Side-chain swaps in a minibinder for a GNAT acetyltransferase

The target is a bacterial GNAT family N-acetyltransferase.

Target sequence: MKQYRIDELRPKDHEEIKAYFEERFGSSQMEGVYWIPLDPDLLDEVQAAHAECQPFYFAVVLQPTTISFEFLIRTRNRVRCDCIRYANDAQRDSIIHFADSIFETLKILT

Starting minibinder: NRYAVSFFFPQEDGYYLYVRLDKKGELLIAPVKLPPGSKSPNRFEIDLDEAPGFSSSDKEEVYEKLRELLGEEKFEKVIEKAEREL

Modelled complex:
Amino acid sequence: MKQYRIDELRPKDHEEIKAYFEERFGSSQMEGVYWIPLDPDLLDEVQAAHAECQPFYFAVVLQPTTISFEFLIRTRNRVRCDCIRYANDAQRDSIIHFADSIFETLKILT
Amino acid sequence: NRYAVSFFFPQEDGYYLYVRLDKKGELLIAPVKLPPGSKSPNRFEIDLDEAPGFSSSDKEEVYEKLRELLGEEKFEKVIEKAEREL
Repeated sequence: MKQYRIDELRPKDHEEIKAYFEERFGSSQMEGVYWIPLDPDLLDEVQAAHAECQPFYFAVVLQPTTISFEFLIRTRNRVRCDCIRYANDAQRDSIIHFADSIFETLKILT
Repeated sequence: NRYAVSFFFPQEDGYYLYVRLDKKGELLIAPVKLPPGSKSPNRFEIDLDEAPGFSSSDKEEVYEKLRELLGEEKFEKVIEKAEREL
């Protein structure tokens, strides 16, 4: 799984990140897994054409000392579809910026 | 106090060899890439499909695997930190 990973989280960092995600994205059905909506303006041609699959998401996996931002773009409306694919360069940069902005907002140094 | 320790060994073309060992004996060794303008070495791109893990509750097996994969010099740096911090 291709992903952006931030390692060496301290226990306080983990607690703050968990609270941030739960407040904004709700408690997940799988512990430590959050579904983040991809900006609709960033959809690729296939994803934009698949209105029935929208909205699209990427997964964030929070573990005790790491957090992972997966680059696989998914939909909750289909198990298999051509629109489920790895982020292109613009989508990938957006996911990295999303991750870095959270750490900036929480003032977590890594 | 740490759950895990990690190391980044420089490689060619801006890649690093990432090594992570946790309290439970779970070992991850993988090539990683820092995004352009990265503010921290602890933030990187990884493909876990290129980094199958190794895990054993037997400390000797973990150390044997580490030495095999890293060579003696890198192995000793990892173990020194792991024994100090885990």

All structures and effects on binding here are computed predictions, untested by experiment.

1. For the Glu45Val and Asp47Glu variant, predicted affinity stays about level with the starting design, our first reference. On binder strand 4, Val45 still touches the target's Phe71 but gives up Ile96 and the salt bridge to Arg92. The binder's new Glu47, in the adjoining loop, takes over that bridge, which may compensate. Neither swap is kept.

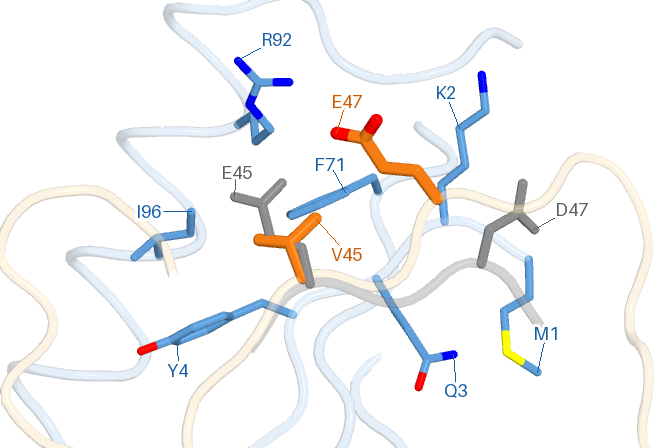
Glu45Val and Asp47Glu near target Phe71, Arg92 and Ile96, with old side chains gray, new ones orange and target residues blue. The close-ups each come from a single predicted structure, whose polar contacts are dashed; the text goes by what most predictions agree on, which may be fewer bonds.

2. In this model, Asn42Ser with Asp47Val appears to leave the binder far worse at binding. Loop position 42 keeps its backbone bond to target Asp7 but shifts its packing from Glu8 to Thr110. Binder Val47 rests on target Met1, losing aspartate's hydrogen bond there and its contact with Lys2. Either swap could be responsible, and both are dropped.

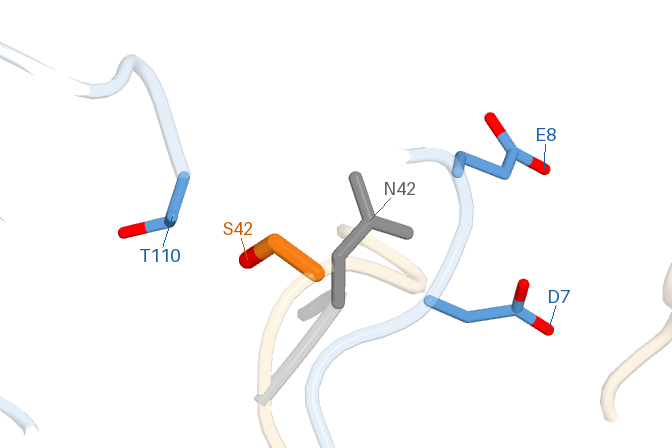
Asn42Ser beside target Asp7, Glu8 and Thr110.

3. With Asp13Asn applied, binding is predicted to hold steady. This binder loop position has no lasting target contact in either form, so its charge probably matters little. The reference stands.

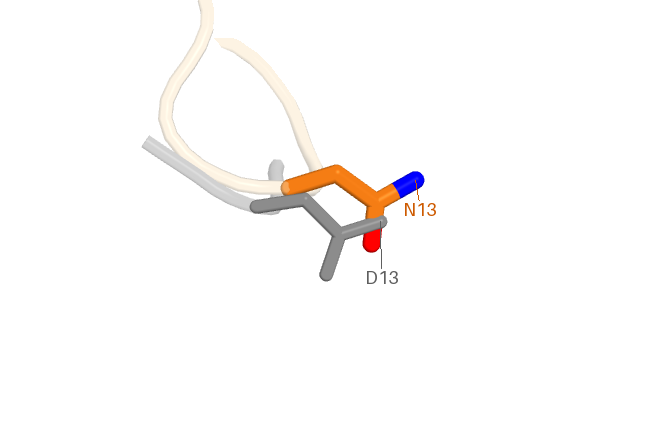
Asp13Asn, with no target residue close enough to draw.

4. Ile46Thr with Asp49Met sharply weakens predicted binding. In the reference, binder Ile46 pairs backbones with target Gln3 and packs against it, while binder Asp49 hydrogen-bonds to the backbone of target Met1. The variant cannot be placed reliably, so blaming lost packing or a lost polar partner is guesswork. Both swaps are discarded.

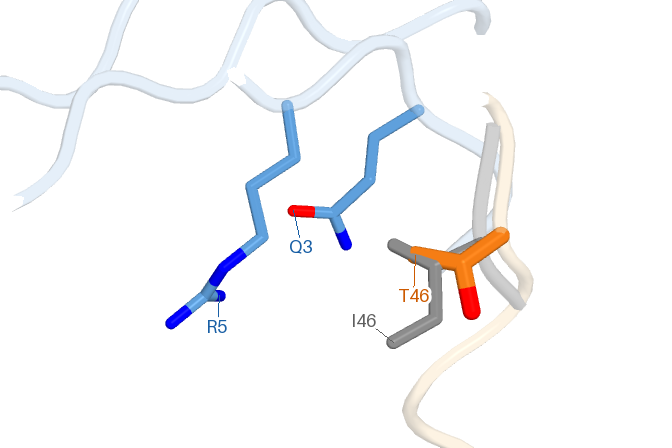
Ile46Thr beside target Gln3 and Arg5.

5. For the Pro35Arg and Asp47Tyr variant, computed affinity falls steeply. The binder's loop proline lies against target Tyr4 and Ile96; arginine loses that fit and brings a positive charge near target Arg92. Binder Tyr47 still touches target Lys2 but no longer bonds to Met1. Repulsion and lost contacts may both contribute, and the reference stays.

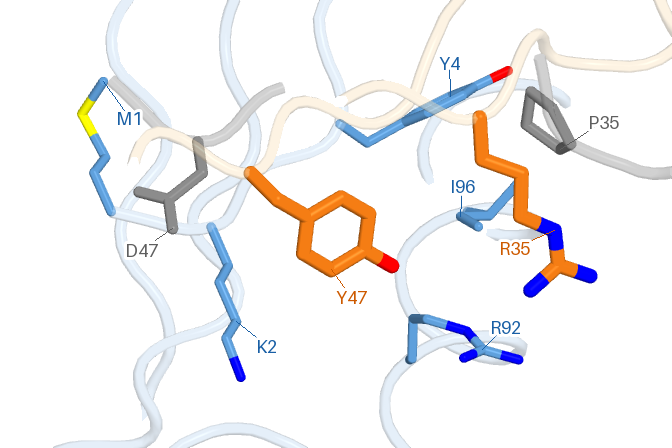
Pro35Arg and Asp47Tyr among target Met1, Lys2, Tyr4, Arg92 and Ile96.

6. In the model, Asp49Asn appears to leave binding about the same. The amide makes the same hydrogen bond to the target's Met1 backbone as the acid, suggesting that this loop contact needs no charge. The binder keeps Asp49.

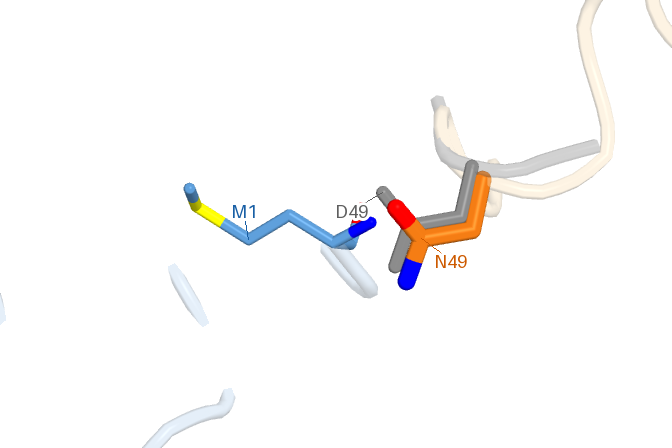
Asp49Asn beside target Met1.

7. With Pro35Ala and Pro52Lys applied, predicted binding is enhanced. The binder's smaller Ala35 touches target Tyr4 but no longer Ile96, and position 52, on strand 5, has no steady target contact before or after. The contacts do not explain the gain, and neither swap can claim it alone. Both enter the reference.

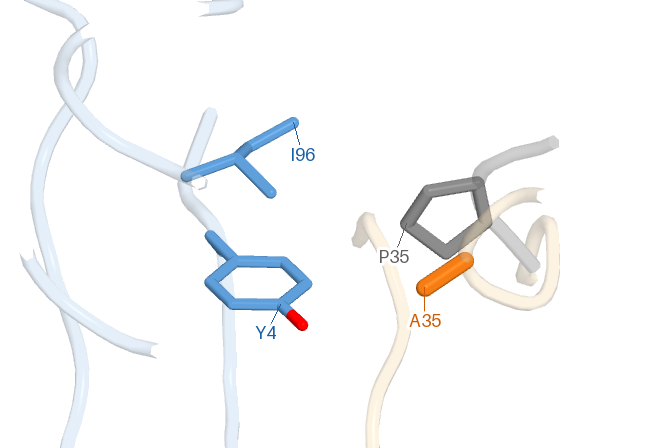
Pro35Ala beside target Tyr4 and Ile96.

8. Phe44Asp greatly weakens modeled binding. On binder strand 4, Phe44 pairs backbones with target Arg5 and lays its ring against Arg5 and Asp7. Aspartate removes the ring and would put an acid near target Asp7. That is a plausible cause, though the variant's placement is uncertain. Phenylalanine stays.

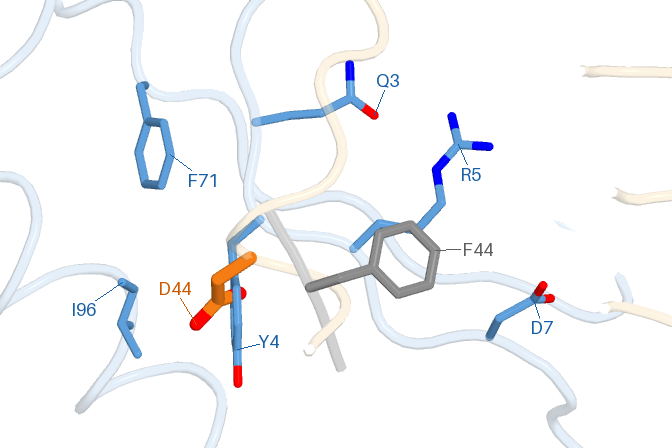
Phe44Asp laid onto the earlier design's pose, near target Tyr4, Arg5 and Asp7.

9. For the Ser6Thr and Glu80Lys variant, expected affinity stays roughly level. Threonine retains a hydroxyl on binder strand 1, and the hydrogen bond to target Glu8 persists. Position 80, on helix 2, finds no regular target partner with either charge. Neither swap is adopted.

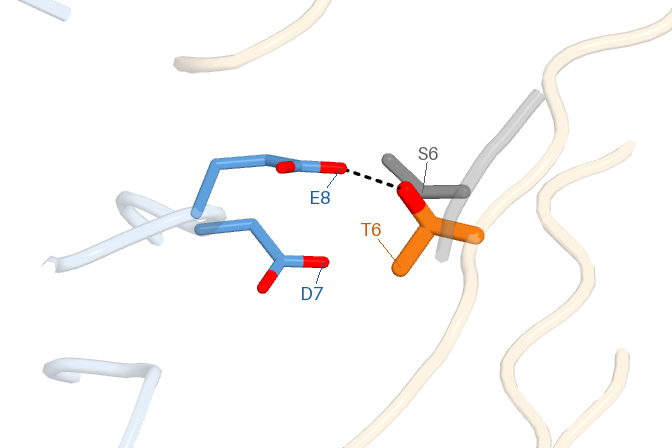
Ser6Thr beside target Asp7 and Glu8.

10. Arg20Ser with Phe44Tyr appears to leave the modeled binder worse at binding. Arg20, on binder strand 2, forms a salt bridge with target Asp7 and a hydrogen bond with Thr65, and the short serine reaches neither. Binder Tyr44 keeps the ring's packing and adds hydrogen bonds to target Arg5 and Asp7. Position 20 looks the likelier cause, but the two effects cannot be separated. The reference holds.

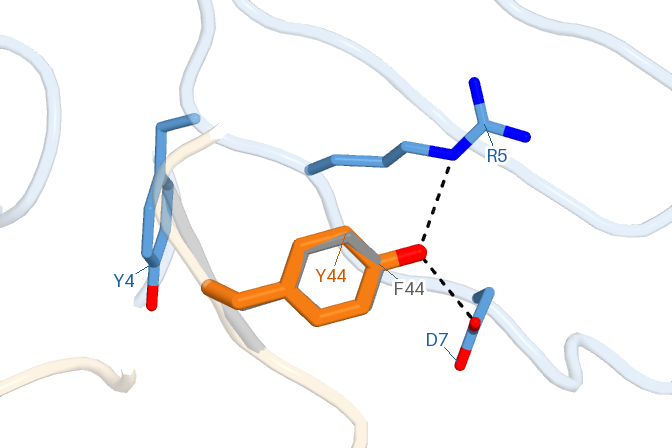
Phe44Tyr beside target Tyr4, Arg5 and Asp7.

11. With Tyr3Arg and Arg20Tyr applied, binding is predicted to be reduced. The binder's loop position 3 moves from target Thr65 to Pro11, while its Tyr20 bonds to target Thr65 but leaves Asp7 unengaged. As in the previous round, losing that link to Asp7 may be the cost, although the companion swap could share the blame. Both are set aside.

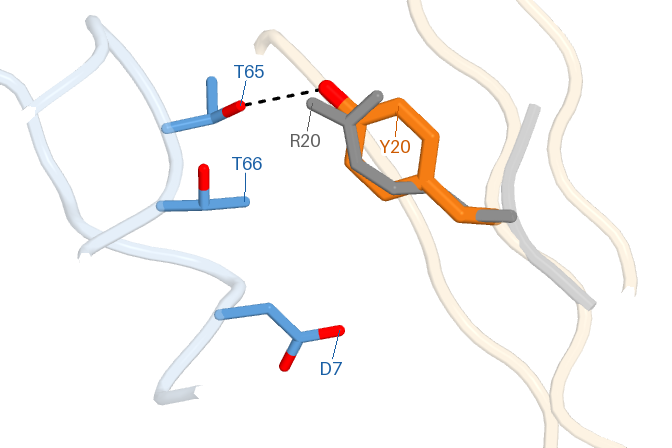
Arg20Tyr beside target Asp7, Thr65 and Thr66.

12. Leu48Val has little effect on computed binding. This binder loop residue keeps its backbone bond to target Met1, and the shorter side chain leans on Met1 instead of Gln3. One nonpolar contact seems to stand in for the other. Leucine remains.

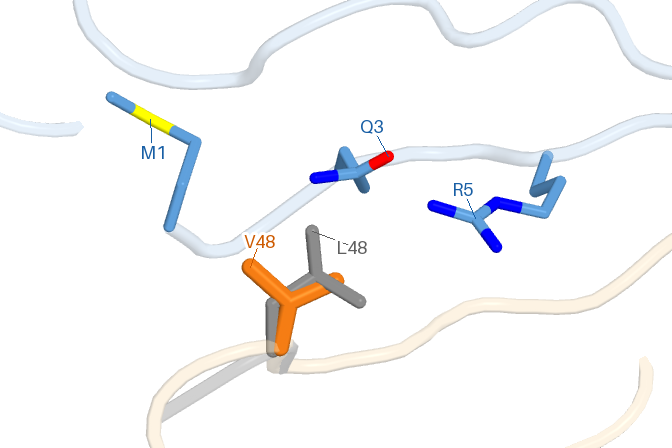
Leu48Val beside target Met1, Gln3 and Arg5.

13. For the Asn42His and Arg43Gln variant, predicted affinity falls. Arg43, on binder strand 4, lies against target Tyr4, Ile6 and Phe103, forms a salt bridge with Asp100 and hydrogen-bonds to Thr110. The shorter, neutral glutamine retains only Tyr4 and Ile6. Binder His42 trades target Glu8 for Thr110, as serine did, so either position may contribute. Neither swap is retained.

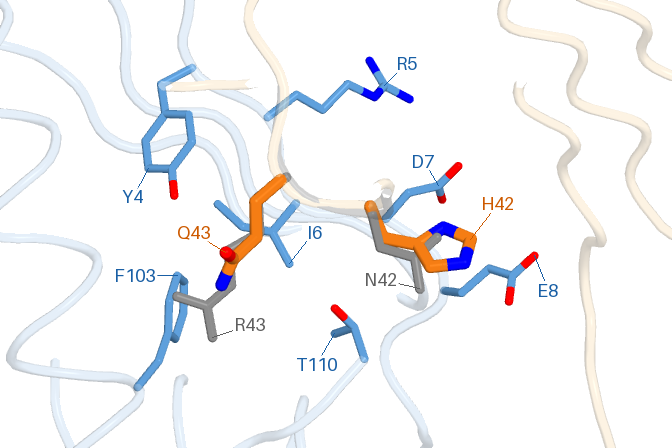
Asn42His and Arg43Gln among target Tyr4, Ile6, Glu8, Phe103 and Thr110.

14. In this model, Arg20His appears to make the binder better at binding. Histidine gives up the salt bridge to target Asp7 and the bond to Thr65, instead hydrogen-bonding to Asp7 and packing against it. Nearby, binder Ala4 settles onto target Thr65, and binder Ser6 onto target Glu8. Since serine and tyrosine both miss Asp7, engaging that residue seems to matter more than carrying a full positive charge. His20 joins the reference.

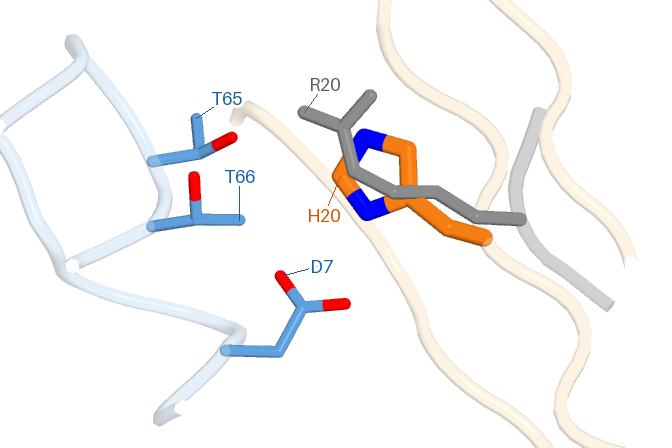
Arg20His beside target Asp7, Thr65 and Thr66.

15. With Arg2Asp applied, expected binding is greatly reduced. The binder's loop residue Arg2 holds target Glu8 through a salt bridge and a hydrogen bond to its backbone. Aspartate makes no stable target contact, probably because it is too short and shares the glutamate's charge. Arginine is kept.

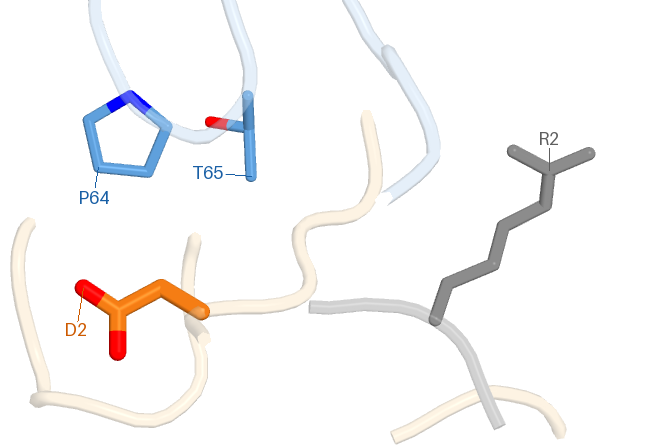
Arg2Asp near target Pro64 and Thr65, with the old binder laid onto the new pose.

16. Ile46Tyr severely weakens predicted binding. Backbone pairing with target Lys2 and Gln3 survives, and tyrosine even adds packing and a hydrogen bond to Arg5. However, binder Leu48 loses target Gln3 and Arg5, and binder Asp47 loses target Met1. The large ring may be crowding out its neighbors, and isoleucine stays.

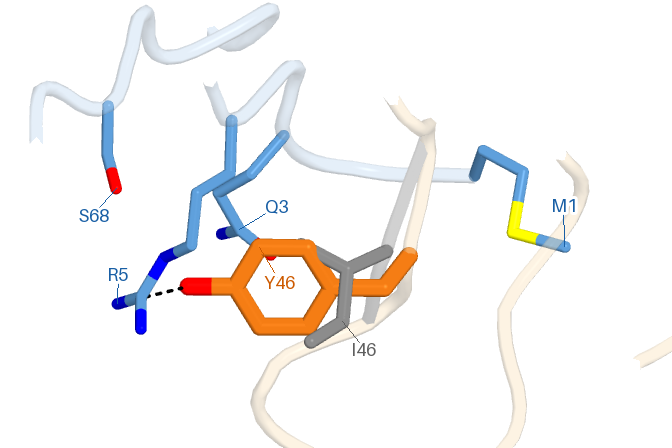
Ile46Tyr among target Met1, Gln3, Arg5 and Ser68.

17. For the Lys33Asp and Arg43Phe variant, computed affinity drops far below the reference. Lys33, on binder strand 3, only grazes target Met1, whereas binder Arg43 makes polar links to target Asp100 and Thr110 that phenylalanine cannot reproduce. That points toward position 43, but only tentatively, because the swaps come together and the variant has no trustworthy bound arrangement. Both are dropped.

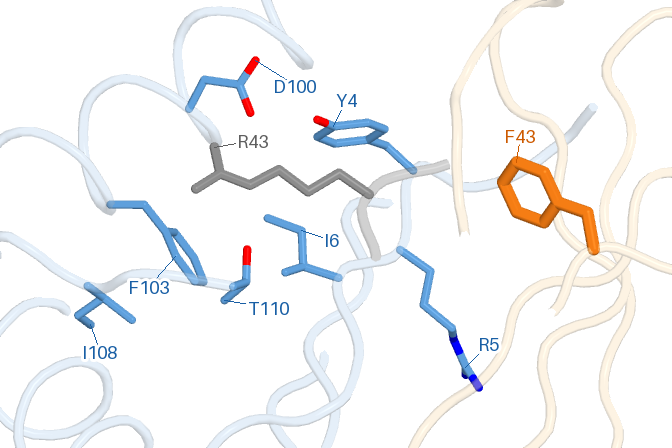
Arg43Phe laid onto the earlier design's pose, near target Tyr4, Ile6, Asp100, Phe103 and Thr110.

18. In the model, Ala35Arg with Glu45Asn appears to leave the binder worse at binding. Where alanine just brushes target Tyr4, arginine hydrogen-bonds to it, touches Ile96 and forms a salt bridge with Asp100. Binder Asn45 keeps target Met1 but loses Phe71 and the Arg92 salt bridge. Those losses may outweigh the gains, though arginine at 35 also features in the setback of round 5. The reference is unchanged.

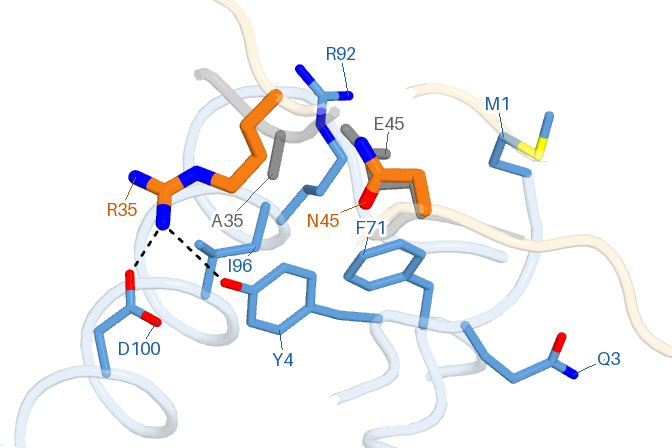
Ala35Arg and Glu45Asn among target Tyr4, Phe71, Arg92, Ile96 and Asp100.

The best design overall comes from round 14. It carries Arg20His, Pro35Ala and Pro52Lys, has a confidently modeled interface, and is predicted to bind far better than the start.

Final sequence: NRYAVSFFFPQEDGYYLYVHLDKKGELLIAPVKLAPGSKSPNRFEIDLDEAKGFSSSDKEEVYEKLRELLGEEKFEKVIEKAEREL

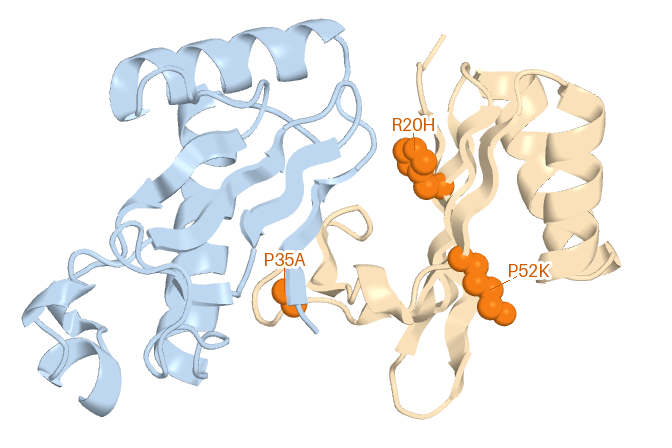
The whole final complex, with the target pale blue, the binder pale orange and side chains that differ from the start as orange spheres.

The predictions favor a binder whose residues 42 to 46 pair, backbone to backbone, with the target's strand from Lys2 to Asp7. Along that stretch, they favor a long, positive side chain at 43 that reaches both target Phe103 and Asp100, an aromatic ring at 44 over target Arg5 and Asp7, and a compact, nonpolar isoleucine at 46. An acid facing target Arg92 also looks useful, whether from binder position 45 or 47.

The target's acidic Asp7 and Glu8 appear to form another anchor, best served among the variants tried by histidine at binder position 20 and arginine at 2, with either serine or threonine at 6. Binder Ala35 and Lys52 are favored as a pair, for reasons the contacts leave open.

The clearest things to avoid, by these predictions, are aspartate at binder position 2 or 44 and a bulky tyrosine at 46. Paired swaps also caution, less directly, against replacing the binder's Arg43 or Asn42, removing its acid at 47, placing arginine at 35, or leaving position 20 out of touch with target Asp7.